Mutating a minibinder against ribonuclease VapC

The target is ribonuclease VapC from a Verrucomicrobiota bacterium: MEAAVVVLIDTDVLVDYLRDYLPAVRFIEAITDAIGVSVITLAELYVGAAHHEEEHAIEMLVGACTVFDVDGKIARRAGVLRGKYLGSHSVELPDALIAATSELRGARLATLKRKHYPMLADVLVPYRKNR

The starting binder has 73 residues: MSRFSRASRRRRQRYVLALLRRYKRILRRLRRRGSRAARRALEERGQIAFELVMENDSEAAFRAAMRLLDAVD

Computed backbone of the complex, before any changes:
């Protein structure tokens, strides 16, 4: 049986999408495969929400997505990954949890933070942001 | 699993993203020129529209949801 293709969208891309940054909007709306989001990213989005209207926009966005929970296997793998890259300082625990989700759920990660994911061989960088 | 087929999930994904795009456009307009009451109305109608699409991926449900949003002044 073929597994469904899922594109796991990192926090930075979804923040840009919610702010109507055109490259992010074009990227997200062109995805025909399932759009995935980690609960880690979900938490980060709500950190940035200041008003009920923004919280509601996040709820709607998440409703369009497959939400990936963090289970014990993902948590264990994330800990190993974070420990492996302690010297780099670019791989924090949230990054490691997202990377472990990408790996164990077979979802291709889309992010602007390529340097935060040295452990992943195949990362989609959908656009560049200068400033 | 399994309440929805792959095609149904993709339709819902498309409809919800379109609904969200419309919601964000209206919210942006209301922040420039709208009252708090209008922004509250948008939130309330947005919730109803979202629930309609989440419960039913038919084109009719989507059109009803979009009409609900478009009624916000």
């Amino acid at each position: 049986m073929e597994a469904a293709v899922v594109v796991l969208i990192d926090t930075d891309v979804l923040v840009d999408y919610l702010r109507d940054y055109l490259p992010a909007v074009r990227f997200i709306e062109a995805i025909t495969d399932a759009i995935g989001v980690s609960v880690i990213t979900l938490a980060e989005l709500y950190v940035g929400a200041a008003h009920h209207e923004e919280e509601h926009a996040i709820e709607m966005l998440v409703g369009a997505c497959t939400v990936f929970d963090v289970d014990g296997k993902i948590a264990r793998r994330a800990g190993v990954l974070r420990g492996k890259y302690l010297g780099s300082h670019s791989v924090e625990l949230p990054d490691a949890l997202i990377a472990a989700t990408s790996e164990l759920r077979g979802a291709r990660l889309a992010t602007l933070k390529r340097k935060h994911y040295p452990m992943l061989a195949d990362v989609l960088v959908p656009y560049r942001k200068n400033r | 699993m399994s309440r929805f087929s792959r095609a149904s999930r993709r339709r819902r994904q498309r409809y919800v993203l379109a609904l969200l795009r419309r919601y964000k456009r209206i919210l942006r307009r209301l922040r420039r020129r709208g009252s708090r009451a209008a922004r509250r109305a948008l939130e309330e109608r947005g919730q109803i529209a979202f629930e309609l699409v989440m419960e039913n991926d038919s084109e009719a449900a989507f059109r009803a949801a979009m009409r609900l949003l478009d009624a916000v002044d």

The site is mostly helical. Target Y17, L18, A57, M60, L61 and A64 form a largely nonpolar middle, flanked by the loop around target T32 and D33 and by a polar patch of target H52, E53, E54 and H56. The binder's first helix runs across the site, while its second follows the stretch from target H52 to G63.

All structures and outcomes here are model predictions, so experiments might show different effects on binding. Each round alters the current lead, initially the starting binder. Residues belong to the binder unless marked as the target's.

Q: What does R6->V + L17->M do in round 1?

A: The predicted effect is negative. Position 6 only grazes the target with either side chain. M17 keeps the leucine's contact with target A64 but trades target I28 for Y17 and L61. Leucine may fit this nonpolar spot better, though the mutations are not tested separately.

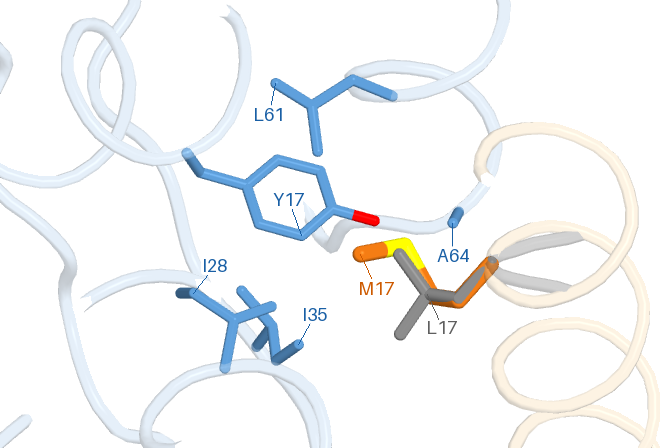
L17->M beside target Y17, I28, L61 and A64, with the old side chain gray, the new one orange and target residues blue. Throughout, dashed lines are the polar contacts of just the one model drawn; the text goes by what most predictions agree on, which may be fewer bonds.

Q: How does L27->Y fare in round 2?

A: Its predicted effect is neutral, and L27 stays. The leucine rests against target E53. Tyrosine keeps that contact and adds a hydrogen bond to target E54, which may bring little because water can satisfy the same groups.

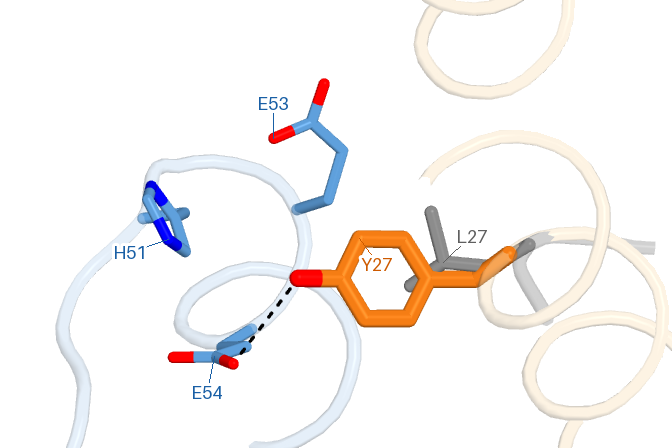
L27->Y with target H51, E53 and E54.

Q: What comes of Y23->I + M54->S in round 3?

A: The pair has a strongly negative predicted effect. Y23 lies against target H56, A57 and M60 and hydrogen-bonds to the backbone of target E53, whereas isoleucine reaches only target M60. Serine gives up the methionine's contact with target G63. Either loss of coverage could contribute.

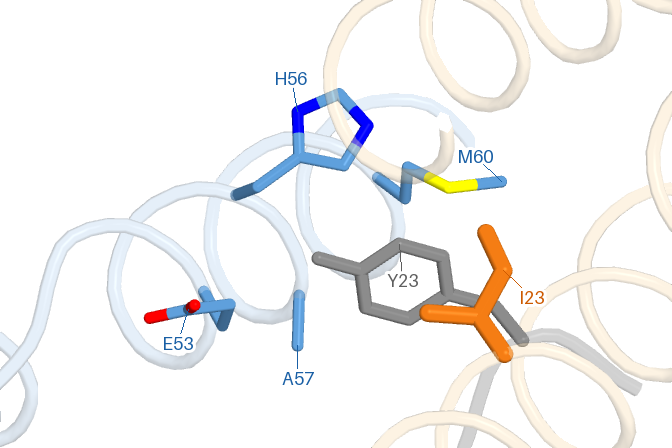
Y23->I with target E53, H56, A57 and M60.

Q: And Y23->R + R40->E in round 4?

A: The predicted effect is neutral, leaving the current lead unchanged. Arginine retains the bond to the backbone of target E53 and the contact with target H56, so its length may substitute for the ring. Position 40 has no lasting target contact in either form.

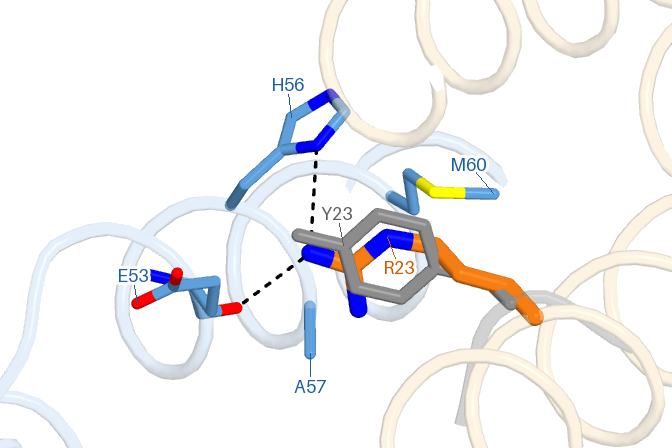
Y23->R with target E53, H56, A57 and M60.

Q: Round 5 tries Y23->S + R39->Q. What happens?

A: Here the predicted effect is negative. Serine keeps none of the tyrosine's contacts, and glutamine loses the arginine's faint touch on target E53. The space left at position 23 is a plausible cause, though it is not isolated.

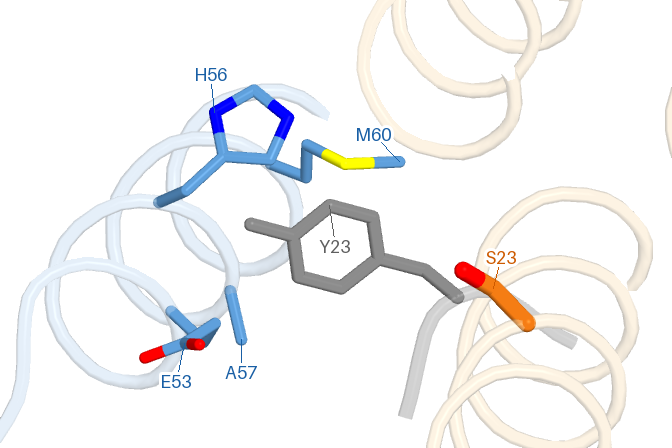
Y23->S with target E53, H56, A57 and M60.

Q: What does R31->M do in round 6?

A: Its predicted effect is strongly negative. R31 forms a salt bridge with target E54, which uncharged methionine cannot do. The variant cannot be placed reliably on the target, so its contacts are unknown and blaming the lost charge is an inference.

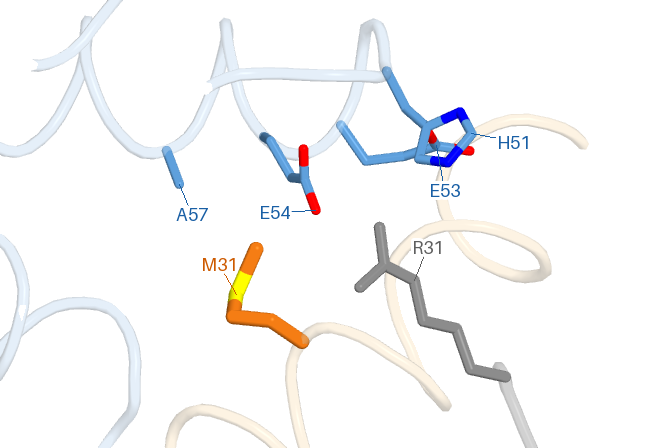
R31->M, laid onto the earlier design's pose, with target H51, E53, E54 and A57.

Q: How about R6->Q in round 7?

A: The predicted effect is neutral, and R6 is kept. Arginine only brushes target E2 and glutamine holds on to nothing, suggesting that this position lies outside the working interface.

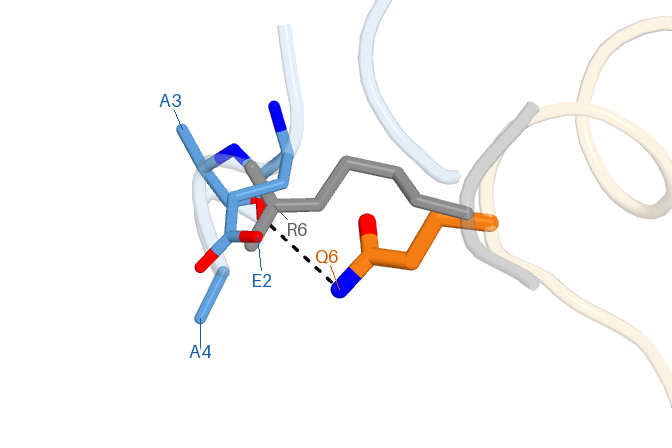
R6->Q with target E2, A3 and A4.

Q: What follows from K24->E + Q47->Y in round 8?

A: The predicted effect is positive, and both mutations enter the current lead. E24 still touches target L18 but loses the lysine's salt bridge to target D20 and its bond to the backbone of target Y17. Y47 keeps the backbone hydrogen bond to target H56 and lies against that residue, which may suit an aromatic ring. R10 and Q13 also gain contact with target A34. The contacts do not clearly explain the gain, and neither mutation can be credited alone.

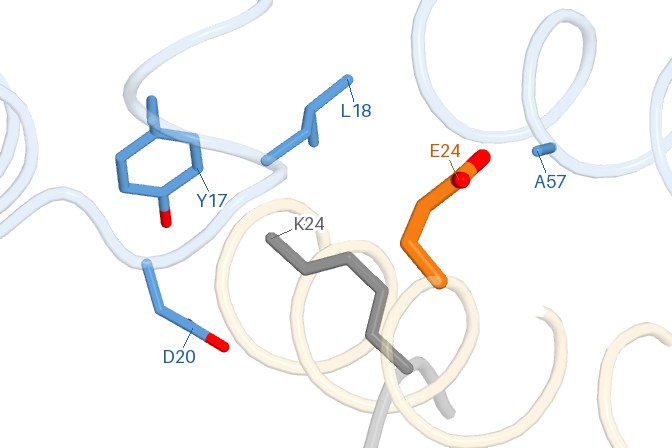
K24->E with target Y17, L18, D20 and A57.

Q: Round 9 brings L17->F + F50->K. How does it fare?

A: A strongly negative effect is predicted. F17 reaches further than leucine, adding target I28, I35, L61 and C65, while K50 keeps target M60 but loses target G63. Crowding at position 17 or a charge on the nonpolar surface at position 50 could be responsible.

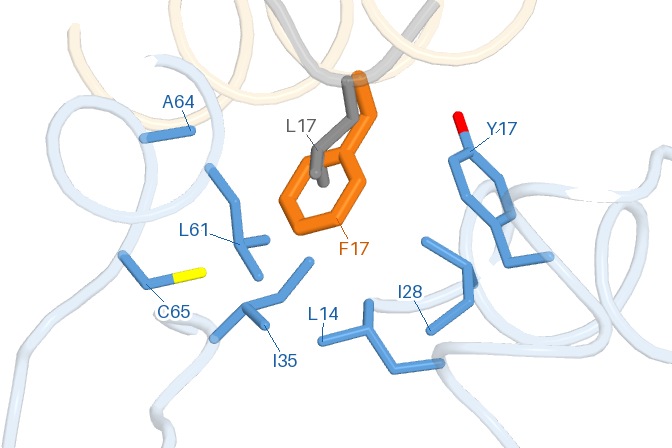
L17->F with target Y17, I28, I35, L61, A64 and C65.

Q: What does F50->H do in round 10?

A: On its own, it has a strongly negative predicted effect. Histidine, like lysine, touches target M60 but misses target G63. Glycine leaves an open patch on a helix, which the larger, nonpolar phenyl ring probably covers better.

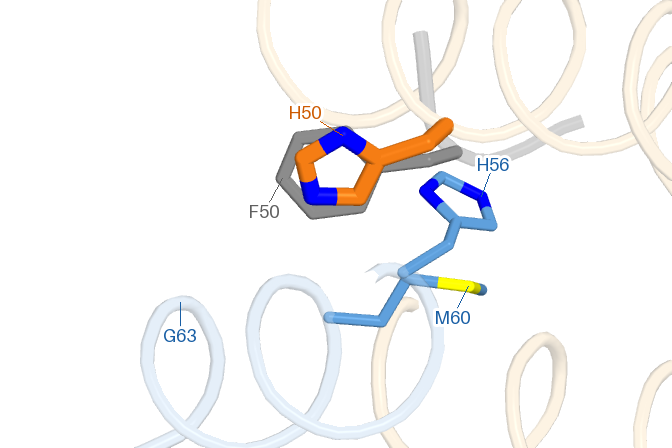
F50->H with target H56, M60 and G63.

Q: And V16->I + R39->I in round 11?

A: The predicted effect is negative. V16 touches target M60 and A64, but the bulkier isoleucine keeps only the latter. Position 39 stays against target E53, while R10 and Q13 lose contact with target A34. A shift in the seating of the first helix could explain this.

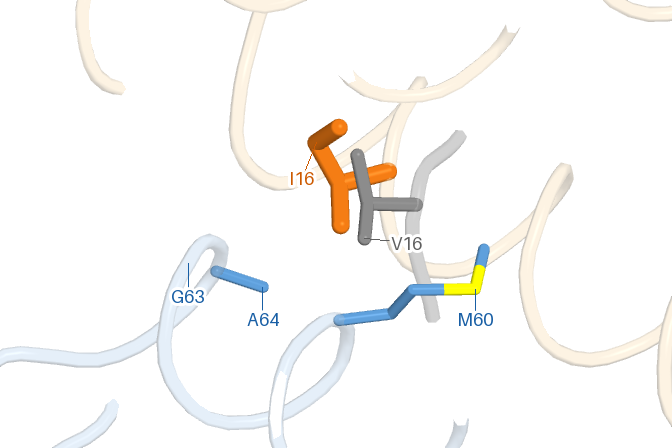
V16->I with target M60, G63 and A64.

Q: What comes of V16->I + Y23->H in round 12?

A: Together they have a strongly negative predicted effect. I16 again loses target M60. H23 touches only that methionine, giving up the tyrosine's contacts with target E53, H56 and A57. A small polar ring may lack the reach, although the two mutations' shares are unknown.

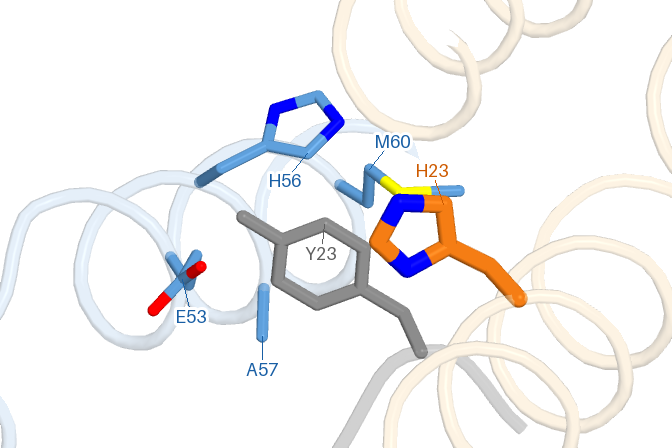
Y23->H with target E53, H56, A57 and M60.

Q: How does E43->L fare in round 13?

A: The effect is predicted to be positive, and L43 joins the current lead. Both side chains lie against target H52, E53 and H56, but glutamate puts a negative charge close to that of target E53. Leucine probably helps by keeping the fit and removing the repulsion. L19, F50 and M54 also gain contact with target M60, H56 and G63, respectively.

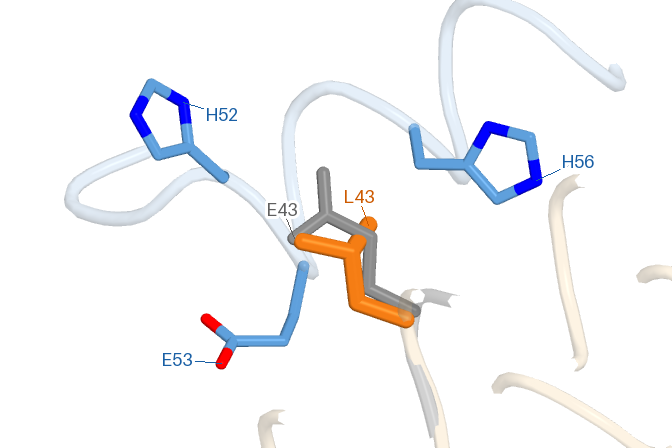
E43->L with target H52, E53 and H56.

Q: Round 14 tries E24->F + L43->Y. What happens?

A: The predicted effect is strongly negative. F24 adds target A57 to its contact with target L18, while Y43 loses target H52. Further off, Q13 loses its bond to the backbone of target D33. One or both rings may be too bulky for the helices to sit as before.

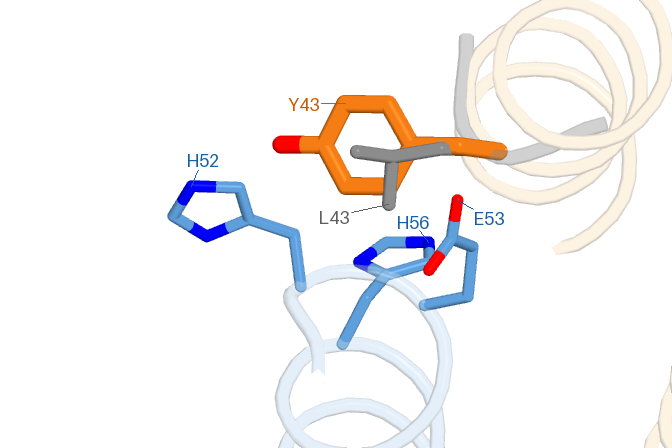
L43->Y with target H52, E53 and H56.

Q: What does L20->W do in round 15?

A: This mutation has a strongly negative predicted effect. L20 nestles among target L18, A57, M60 and L61. Tryptophan adds target L14 and Y17 and a bond to the backbone of target A57, but L19, F50 and M54 lose the contacts gained in round 13. The large ring probably wedges the surrounding interface apart.

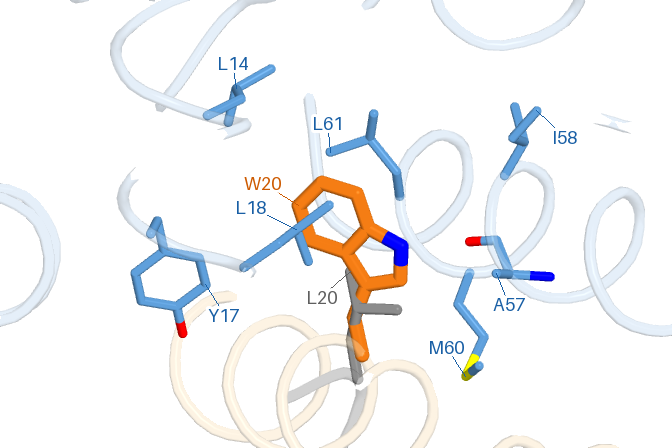
L20->W with target L14, Y17, L18, A57, M60 and L61.

Q: How about R9->K + R28->W in round 16?

A: A negative effect is predicted. K9 loses only a glancing contact with target A34. W28 makes no lasting contact, whereas R28 forms a salt bridge with target D20, touches target R19 and bonds to the backbone of target L18. That looks the larger loss, but it is not tested alone.

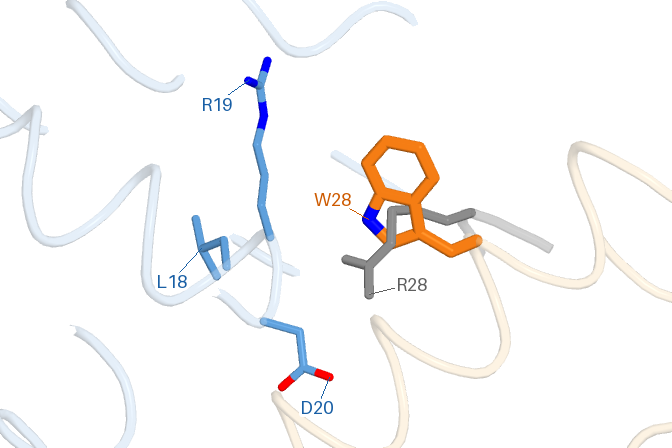
R28->W with target L18, R19 and D20.

Q: What follows from R39->K + L43->P in round 17?

A: Their predicted effect is negative. K39 only skims target E53, on which the arginine rests. P43 keeps the leucine's partners and adds a backbone hydrogen bond to target H56, but V16 and L19 lose target M60. Proline may distort the second helix.

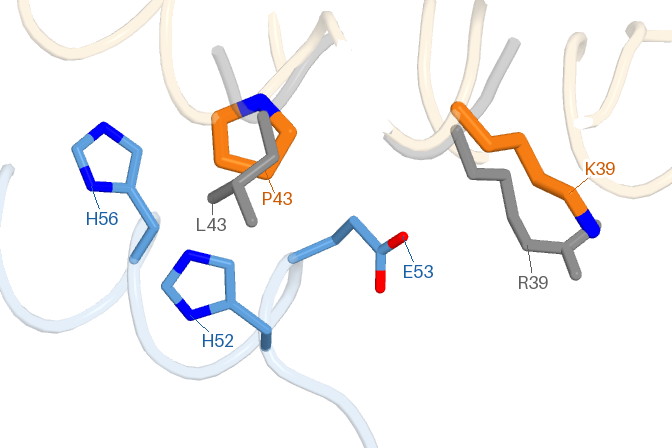
R39->K + L43->P with target H52, E53 and H56.

Q: And E24->L + R39->I in round 18?

A: The predicted effect is positive, and both pass into the current lead. The partners are unchanged: target L18 for position 24 and target E53 for position 39. Leucine plausibly suits a nonpolar neighbor better than glutamate does, and R9 and Q13 gain bonds to the target loop's backbone as R10 loses its own. I39 also appears in the unfavorable pair of round 11, so its own contribution is unclear.

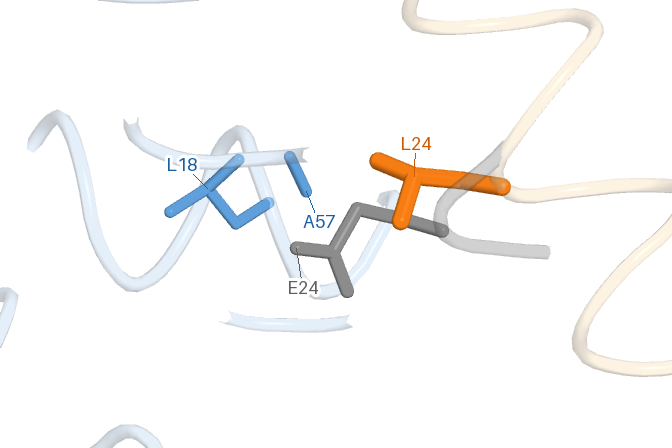
E24->L with target L18 and A57.

Q: What does Y23->F do in round 19?

A: Its predicted effect is neutral, so Y23 stays. Phenylalanine loses the hydrogen bond and the contact with target A57 but still covers target E53, H56 and M60. Across the variants at this position, reaching target E53 and H56 seems to matter more than the hydroxyl.

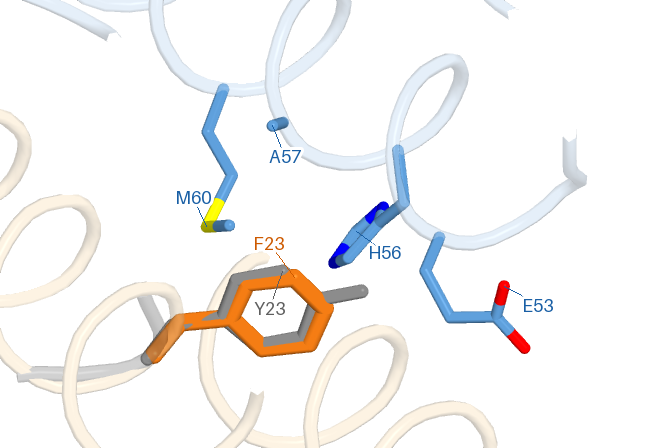
Y23->F with target E53, H56, A57 and M60.

The best design overall comes from round 18. It carries K24->L + R39->I + E43->L + Q47->Y, with a strongly positive predicted effect relative to the start and a confidently modelled interface.

Its sequence is: MSRFSRASRRRRQRYVLALLRRYLRILRRLRRRGSRAAIRALLERGYIAFELVMENDSEAAFRAAMRLLDAVD

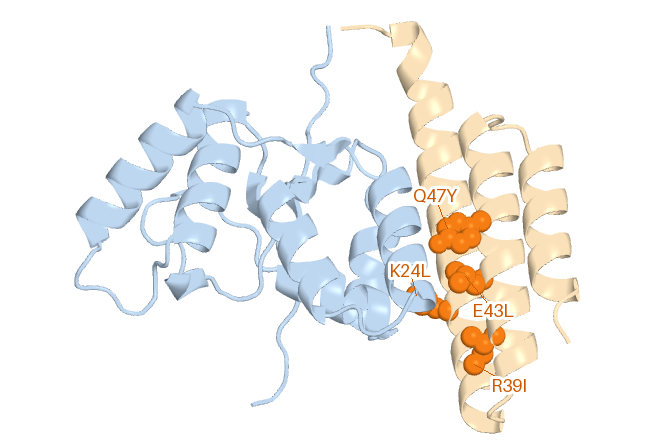
The whole final complex, with the target pale blue, the binder pale orange and side chains that differ from the start as orange spheres.

For this target, the predictions favor modestly sized nonpolar side chains in the middle of the site: V16, L17 and L20 against target M60, L61 and A64, and L24 against target L18. They favor a phenyl ring at position 50 over target M60 and G63, and a side chain at position 23 that reaches target E53 and H56, as tyrosine, phenylalanine and arginine do. Beside target H56, leucine is preferred at position 43. Y47 and I39, like L24, are supported only as members of pairs.

At the edges, the predictions favor keeping R31 by target E53 and E54, and probably R28 by target L18 and D20. Q13 bonds to the target's backbone and R21 pairs with target D20 and E29, though neither is varied. The changes to avoid appear to be extra bulk in the middle, short side chains at position 23, polar ones at position 50, loss of the charge at position 31, and an acid, or possibly proline or tyrosine, at position 43.